User: The target is a protein from Photorhabdus luminescens subsp. laumondii TTO1, genome segment 12/17.

Target sequence: MAFLVKADRTTKEVFAEDFPANKGMEGEFDVQDLTNFVGGYLEMVTLRPPLNINGKEYCYMLCDEDGKRKEYPVNYIACEYLVGSHLVGSDFVVGDVVFLERHEIS

Starting minibinder: SERRRRAIAAFEVVDDFAREVREAGRPEEAESSEGLERLVSELRRRMREAGLGDFFERNAFLIIVVLARLLDGEDSDEVLRLFLKYALQ

Predicted structure:
Amino acid sequence: MAFLVKADRTTKEVFAEDFPANKGMEGEFDVQDLTNFVGGYLEMVTLRPPLNINGKEYCYMLCDEDGKRKEYPVNYIACEYLVGSHLVGSDFVVGDVVFLERHEIS
Amino acid sequence: SERRRRAIAAFEVVDDFAREVREAGRPEEAESSEGLERLVSELRRRMREAGLGDFFERNAFLIIVVLARLLDGEDSDEVLRLFLKYALQ
């Protein structure tokens, strides 16, 4: 189950099985569906250590690579989840993001 | 402890900066990514000048969350407790 965190301060649990591109890989999202959540050039950020959110362990965060250039709003909820994380080349998050478990992308 | 003293000193830099931003009539700059990037650049420089550059880089997300709360006018003592909780974990 993926965790969508929107810049408007809403969150949503999202399941790969609810989207038509899933072709028999249990719980794995297709890139097109992920692009639709995030809205552009996907950047995959590896989370070290993984985040525990609601009892699930999330290894990746997907965001729009160009989000700051596109002037997306600051995503303060995502920033709060990332307190204590080490991320290369970033000190805050903009736009909608999706957190993925290890098996949800290949 | 020395670790606690460093965290308190870092918080004082952030709190002083937030006060200056509010007094300059600029707190809404944190509402846009461009404005926040400018504020973060200014704060990063102040932290480096205070000998806290490494502290800033290890705690960037915490500092940004705390800066936003202070710019919104949240009580400094309450925000300090939040800051110390995560900075000293």

All structures and outcomes here are computed predictions, with no experimental check.

The first step is E37Y, where binder Glu37 rests against target Phe92. Does the variant retain, exceed or fall short of the starting design's binding?

Advisor: It is predicted to fall short. Tyr37 has no reliable placement, so the contacts don't explain why.

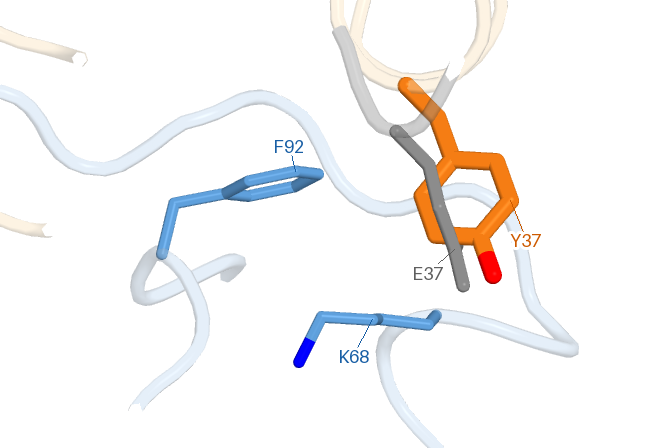
E37Y near target Lys68 and Phe92, with the old side chain gray, the new one orange and target residues blue. Only one of the repeated predictions is pictured each time, with dashes for its possible hydrogen bonds; some don't hold up in repeat predictions, and the text doesn't count them.

User: Binder Ala68 touches target Tyr76. Would you expect A68I to loosen the hold?

Advisor: Yes, the predicted hold loosens, and no dependable complex emerges. Branched isoleucine may be too bulky beside that ring.

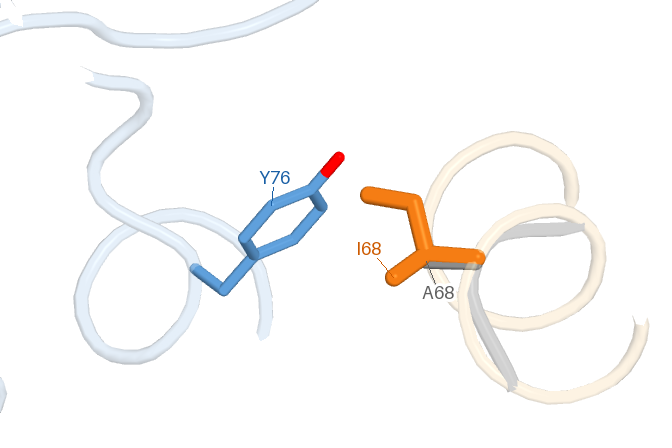
A68I overlaid on the earlier pose, beside target Tyr76.

User: Binder Phe61 contacts target Cys79, Leu82, Leu87, Asp91, Phe92 and Val93, while binder Tyr86 meets target Val83. How do F61V and Y86F together change binding?

Advisor: They erode predicted binding and leave the docking uncertain. Valine may reach too little of the largely hydrophobic patch, but the loss of the tyrosine hydroxyl could also matter.

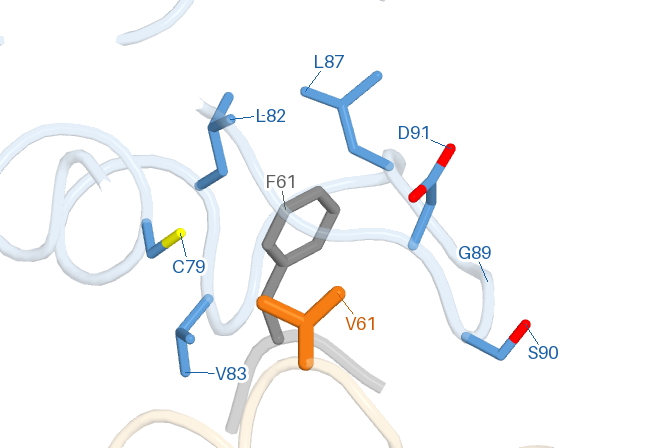
F61V among target Cys79, Leu82, Leu87 and Asp91.

User: Binder Leu62 touches target Val83, and binder Val65 lies against target Cys79, Glu80 and Val83. Do L62M and V65R damage binding?

Advisor: They do; modelled binding suffers. Neither new side chain can be placed with confidence, and this pair alone cannot show which is responsible.

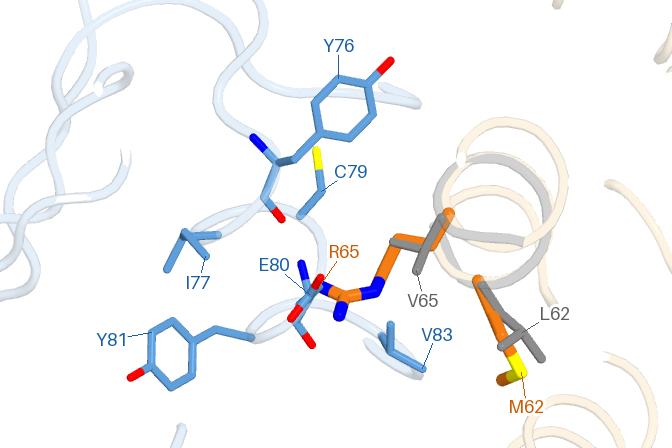
L62M and V65R overlaid on the earlier pose, near target Cys79, Glu80 and Val83.

User: How does V65R alone, facing those same residues, compare with the start?

Advisor: Its predicted binding falls short, again without a trustworthy arrangement. Arginine might pair with target Glu80, but is probably too long and polar for this close contact between helices.

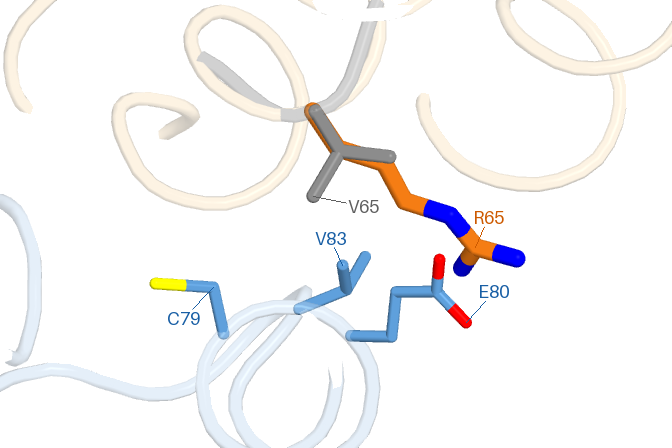
V65R overlaid on the earlier pose, facing target Cys79, Glu80 and Val83.

User: Binder Leu36 sits against target Val74 and Phe92. Would L36F loosen the hold?

Advisor: Yes, it is expected to loosen. The new contacts are unresolved, though a rigid ring may fit here less easily than leucine.

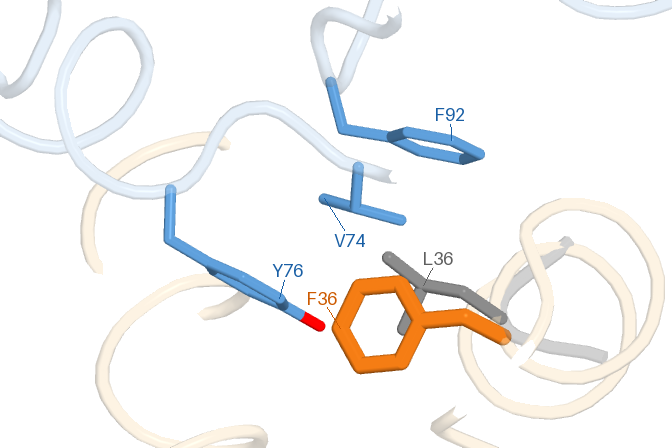
L36F overlaid on the earlier pose, near target Val74 and Phe92.

User: What happens when L36K changes that same leucine and Y86V replaces the tyrosine on target Val83?

Advisor: Computed binding erodes, with no clear docking. Burying lysine's charge could be costly, as could shortening binder residue 86; the effects aren't separated.

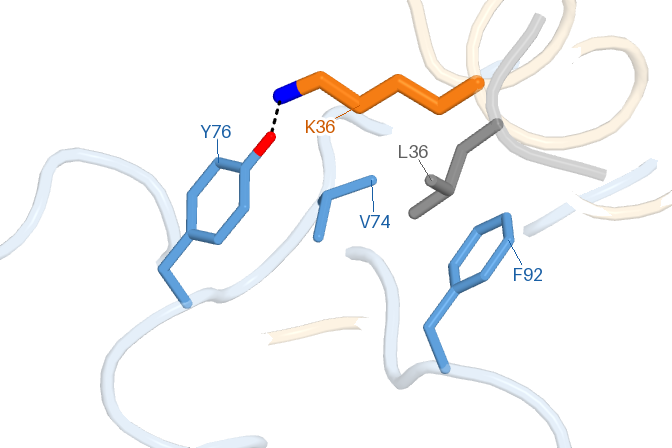
L36K beside target Val74, Tyr76 and Phe92.

User: Does F61G, replacing the ring that meets target Cys79, Leu82 and Phe92, damage binding?

Advisor: It does; predicted binding suffers and the complex is uncertain. Glycine probably leaves the hydrophobic patch uncovered and may destabilize the binder's fourth helix.

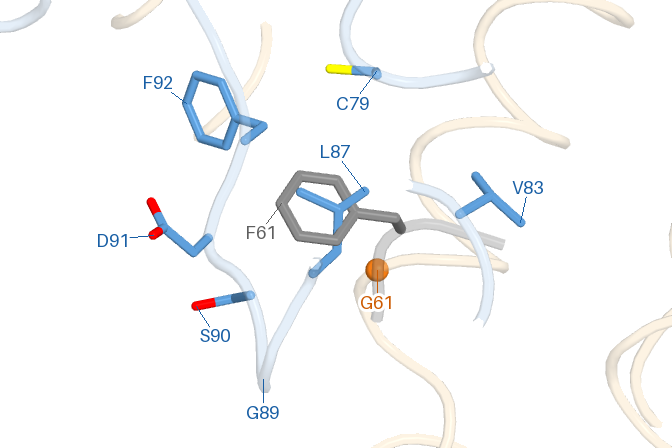
F61G among target Cys79, Leu87, Asp91 and Phe92.

User: Binder Arg44 forms a salt bridge with target Asp91. Does R44K, combined with A68I opposite target Tyr76, retain the starting design's binding?

Advisor: It falls short in the prediction, with no reliable contacts to inspect. A68I is unfavorable alone, so lysine's part is unclear.

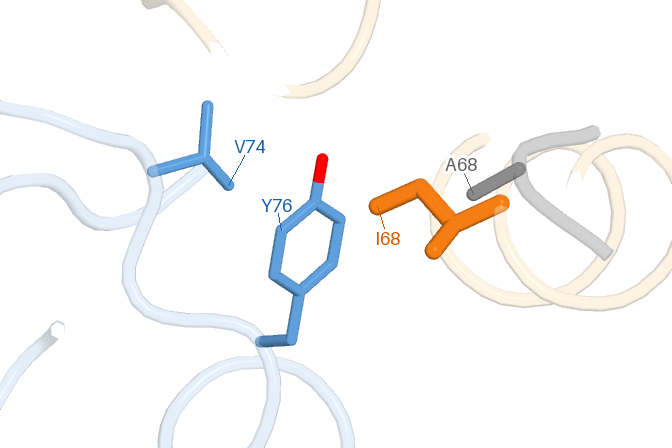
A68I near target Val74 and Tyr76.

User: The backbone of binder Ala30 hydrogen-bonds to target Tyr76. Would A30F loosen the hold?

Advisor: Yes, the modelled hold loosens. The geometry is doubtful, but a large ring might obstruct the backbone's close approach.

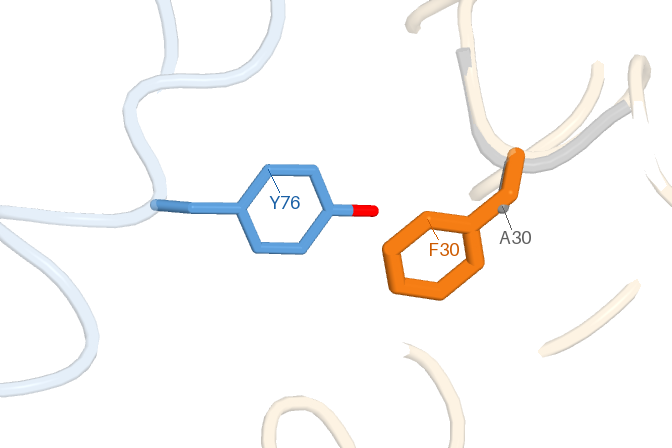
A30F overlaid on the earlier pose, beside target Tyr76.

User: How does binding change with V65N, facing target Cys79, Glu80 and Val83, plus A68W, facing target Tyr76?

Advisor: It is predicted to erode, and no convincing complex appears. Asparagine's polarity, tryptophan's bulk or both may be responsible.

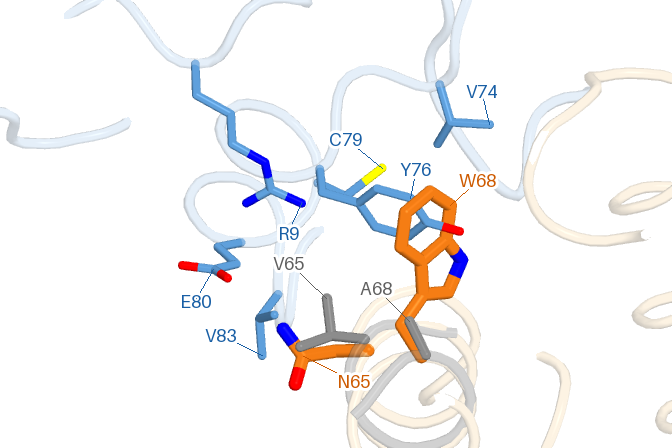
V65N and A68W overlaid on the earlier pose, near target Tyr76, Cys79, Glu80 and Val83.

User: Does A68G, removing the methyl group against target Tyr76, damage binding?

Advisor: It doesn't; predicted binding improves, and this becomes the working design. Gly68 only grazes target Tyr76. Binder Glu31 gains a salt bridge with target Arg9 and a backbone hydrogen bond with target Val74, and binder Ser33 meets target Phe92. Binder Arg44 and Ala60 lose target Asp91, and binder Phe61 loses target Leu87. The extra room probably lets the binder settle differently, consistent with isoleucine faring worse.

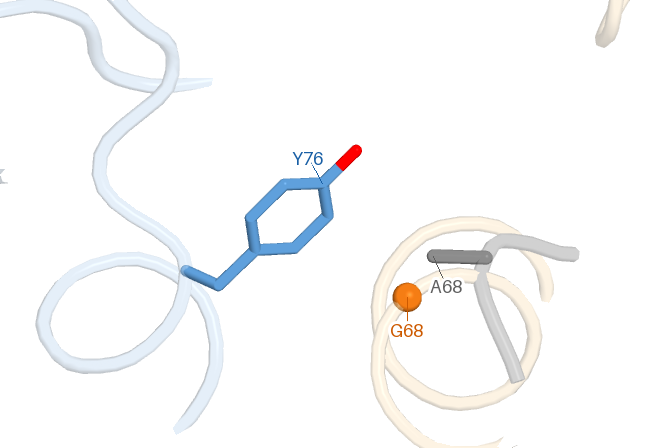
A68G beside target Tyr76.

User: Binder Glu37 touches target Phe92, and binder Tyr86 now meets target Val83 and Gly84. Does E37M with Y86W retain, exceed or fall short of the working design's binding?

Advisor: It is predicted to fall short. Met37 keeps target Phe92, while Trp86 keeps Val83 but loses Gly84. Target Val83 trades binder Leu62 for Val65, and binder Ser33 hydrogen-bonds to the backbone of target Tyr72. These mixed changes offer no clear explanation.

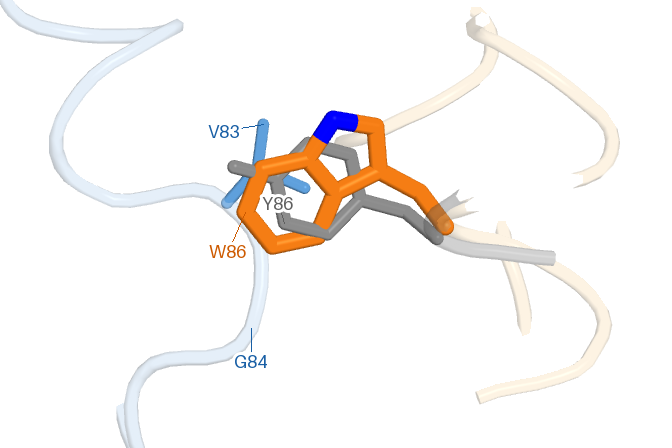
Y86W beside target Val83 and Gly84.

User: Binder Ser33 touches target Phe92, while binder Glu34 has no lasting partner. Would S33P with E34R loosen the hold?

Advisor: No, the predicted hold tightens greatly, and both join the working design. Pro33, in the third helix, nestles against target Lys68, Glu71, Tyr72, Phe92 and Val94. Arg34 lies against target Glu71 and forms a salt bridge, where the starting design placed a like charge nearby. Broader packing and complementary charge probably help, though neither substitution is isolated.

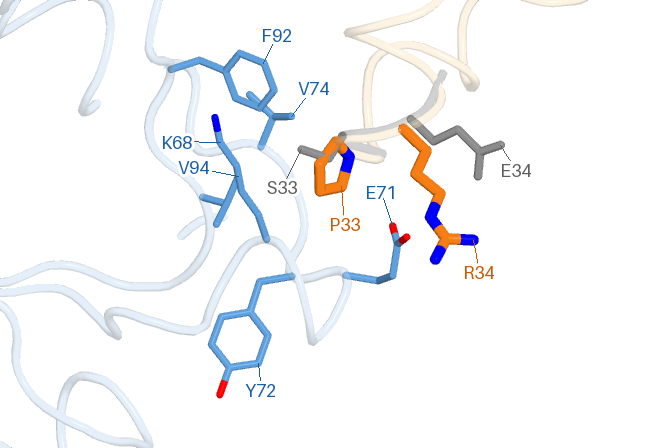
S33P and E34R with target Lys68, Glu71, Tyr72, Phe92 and Val94.

User: Binder Phe61 now contacts target Cys79, Leu82, Val83, Asp91 and Phe92. How does F61L change binding?

Advisor: It boosts predicted binding and is carried forward. Leu61 exchanges target Asp91 for Val88, and its backbone hydrogen-bonds to those of target Val88 and Ser90. Binder Leu62 also bonds backbone to backbone with target Val88, and binder Ala60 meets target Gly89. Binder Glu31 loses target Arg9, and binder Pro33 loses target Lys68. Leucine seems large enough to cover the patch, yet compact enough to let the target loop approach.

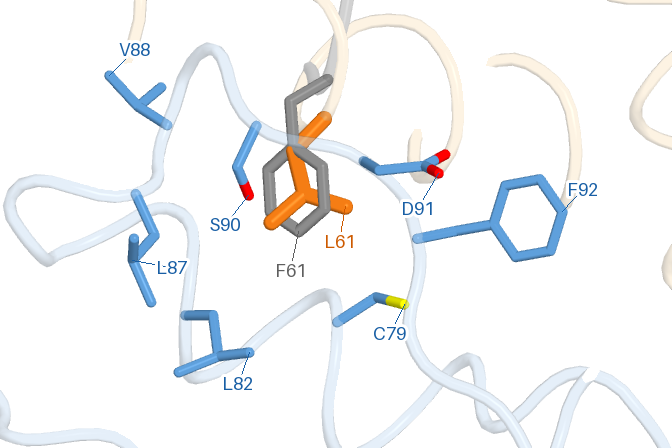
F61L among target Cys79, Leu82, Val88, Ser90 and Phe92.

User: Does L61Y, at this meeting point of the target's helix and loop, damage binding?

Advisor: It does; modelled binding suffers badly. Tyr61 touches target Asp91 instead of Val88, and the backbone bonds to the loop vanish. Binder Ala60 loses target Gly89, and binder Glu37 loses a salt bridge with target Lys68. The ring probably holds the loop away.

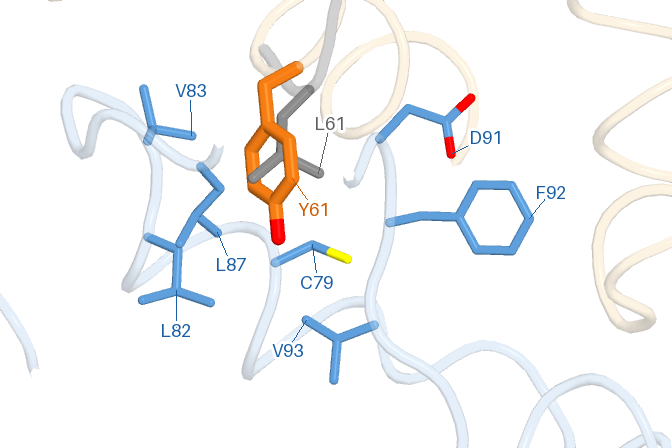
L61Y among target Cys79, Leu82, Asp91 and Phe92.

User: Binder Glu57 just brushes target Gly89, and binder Leu61 bonds to target Val88 and Ser90. How does E57S with L61F compare with the working design?

Advisor: Its predicted binding falls far short. Ser57 has no stable contact, and Phe61 loses the same interactions as tyrosine, although binder Glu31 and Pro33 regain target Arg9 and Lys68, respectively. The earlier comparison of leucine with phenylalanine implicates the ring, but E57S may add to the loss.

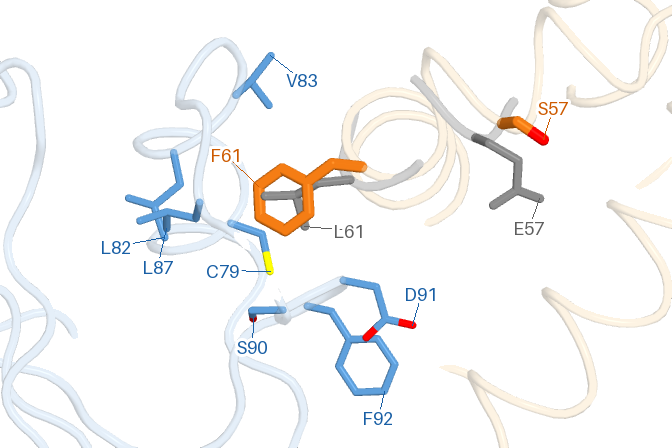
E57S and L61F with target Cys79, Leu82, Ser90 and Phe92.

User: Binder Arg69 forms a salt bridge with target Glu80. Would R69P loosen the hold?

Advisor: Yes, it loosens in the prediction. Pro69 finds no lasting partner, and binder Asp72 loses its salt bridge with target Arg9. Proline removes the charge and may also distort the helix.

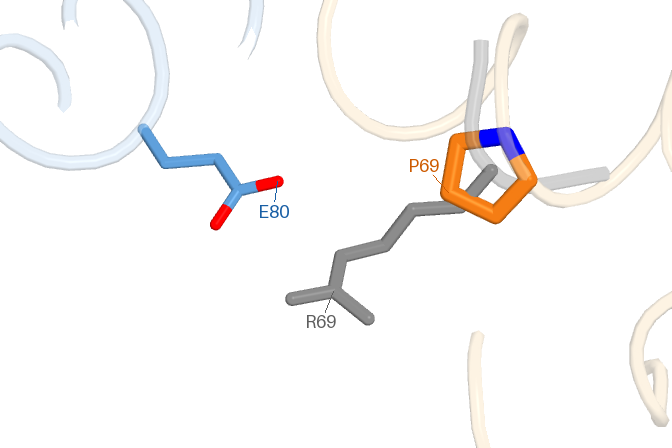
R69P beside target Glu80.

User: Which design ranks highest overall?

Advisor: The one carrying S33P, E34R, F61L and A68G. Its predicted binding is far better than the start's, and its interface is modelled with confidence.

Final sequence: SERRRRAIAAFEVVDDFAREVREAGRPEEAESPRGLERLVSELRRRMREAGLGDFFERNALLIIVVLGRLLDGEDSDEVLRLFLKYALQ

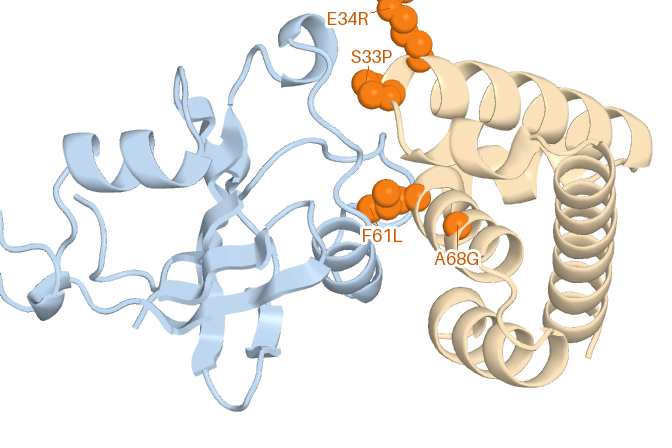
The final complex, with the target pale blue, the binder pale orange and side chains that differ from the start as orange spheres.

User: What does this target want from a binder?

Advisor: The predictions favor a hydrophobic center of moderately sized aliphatic side chains. Binder Leu36, Leu61, Leu62, Ile64 and Val65 cover target Val74, Cys79, Leu82, Val83 and Phe92, with binder Tyr86 alongside. Leucine is the preferred residue tried at 61, where it accompanies backbone bonds to target Val88 and Ser90. Glycine is favored at 68, opposite target Tyr76.

Around that center, they favor binder Pro33 and Arg34 as a pair near target Glu71. Complementary charges also link binder Glu37 to target Lys68, binder Arg69 to target Glu80, and binder Asp72 to target Arg9.

On the binder, they argue against aromatic rings at 30, 36, 37 and 61, removing the side chain at 61, arginine at 65, added bulk at 68 and proline at 69.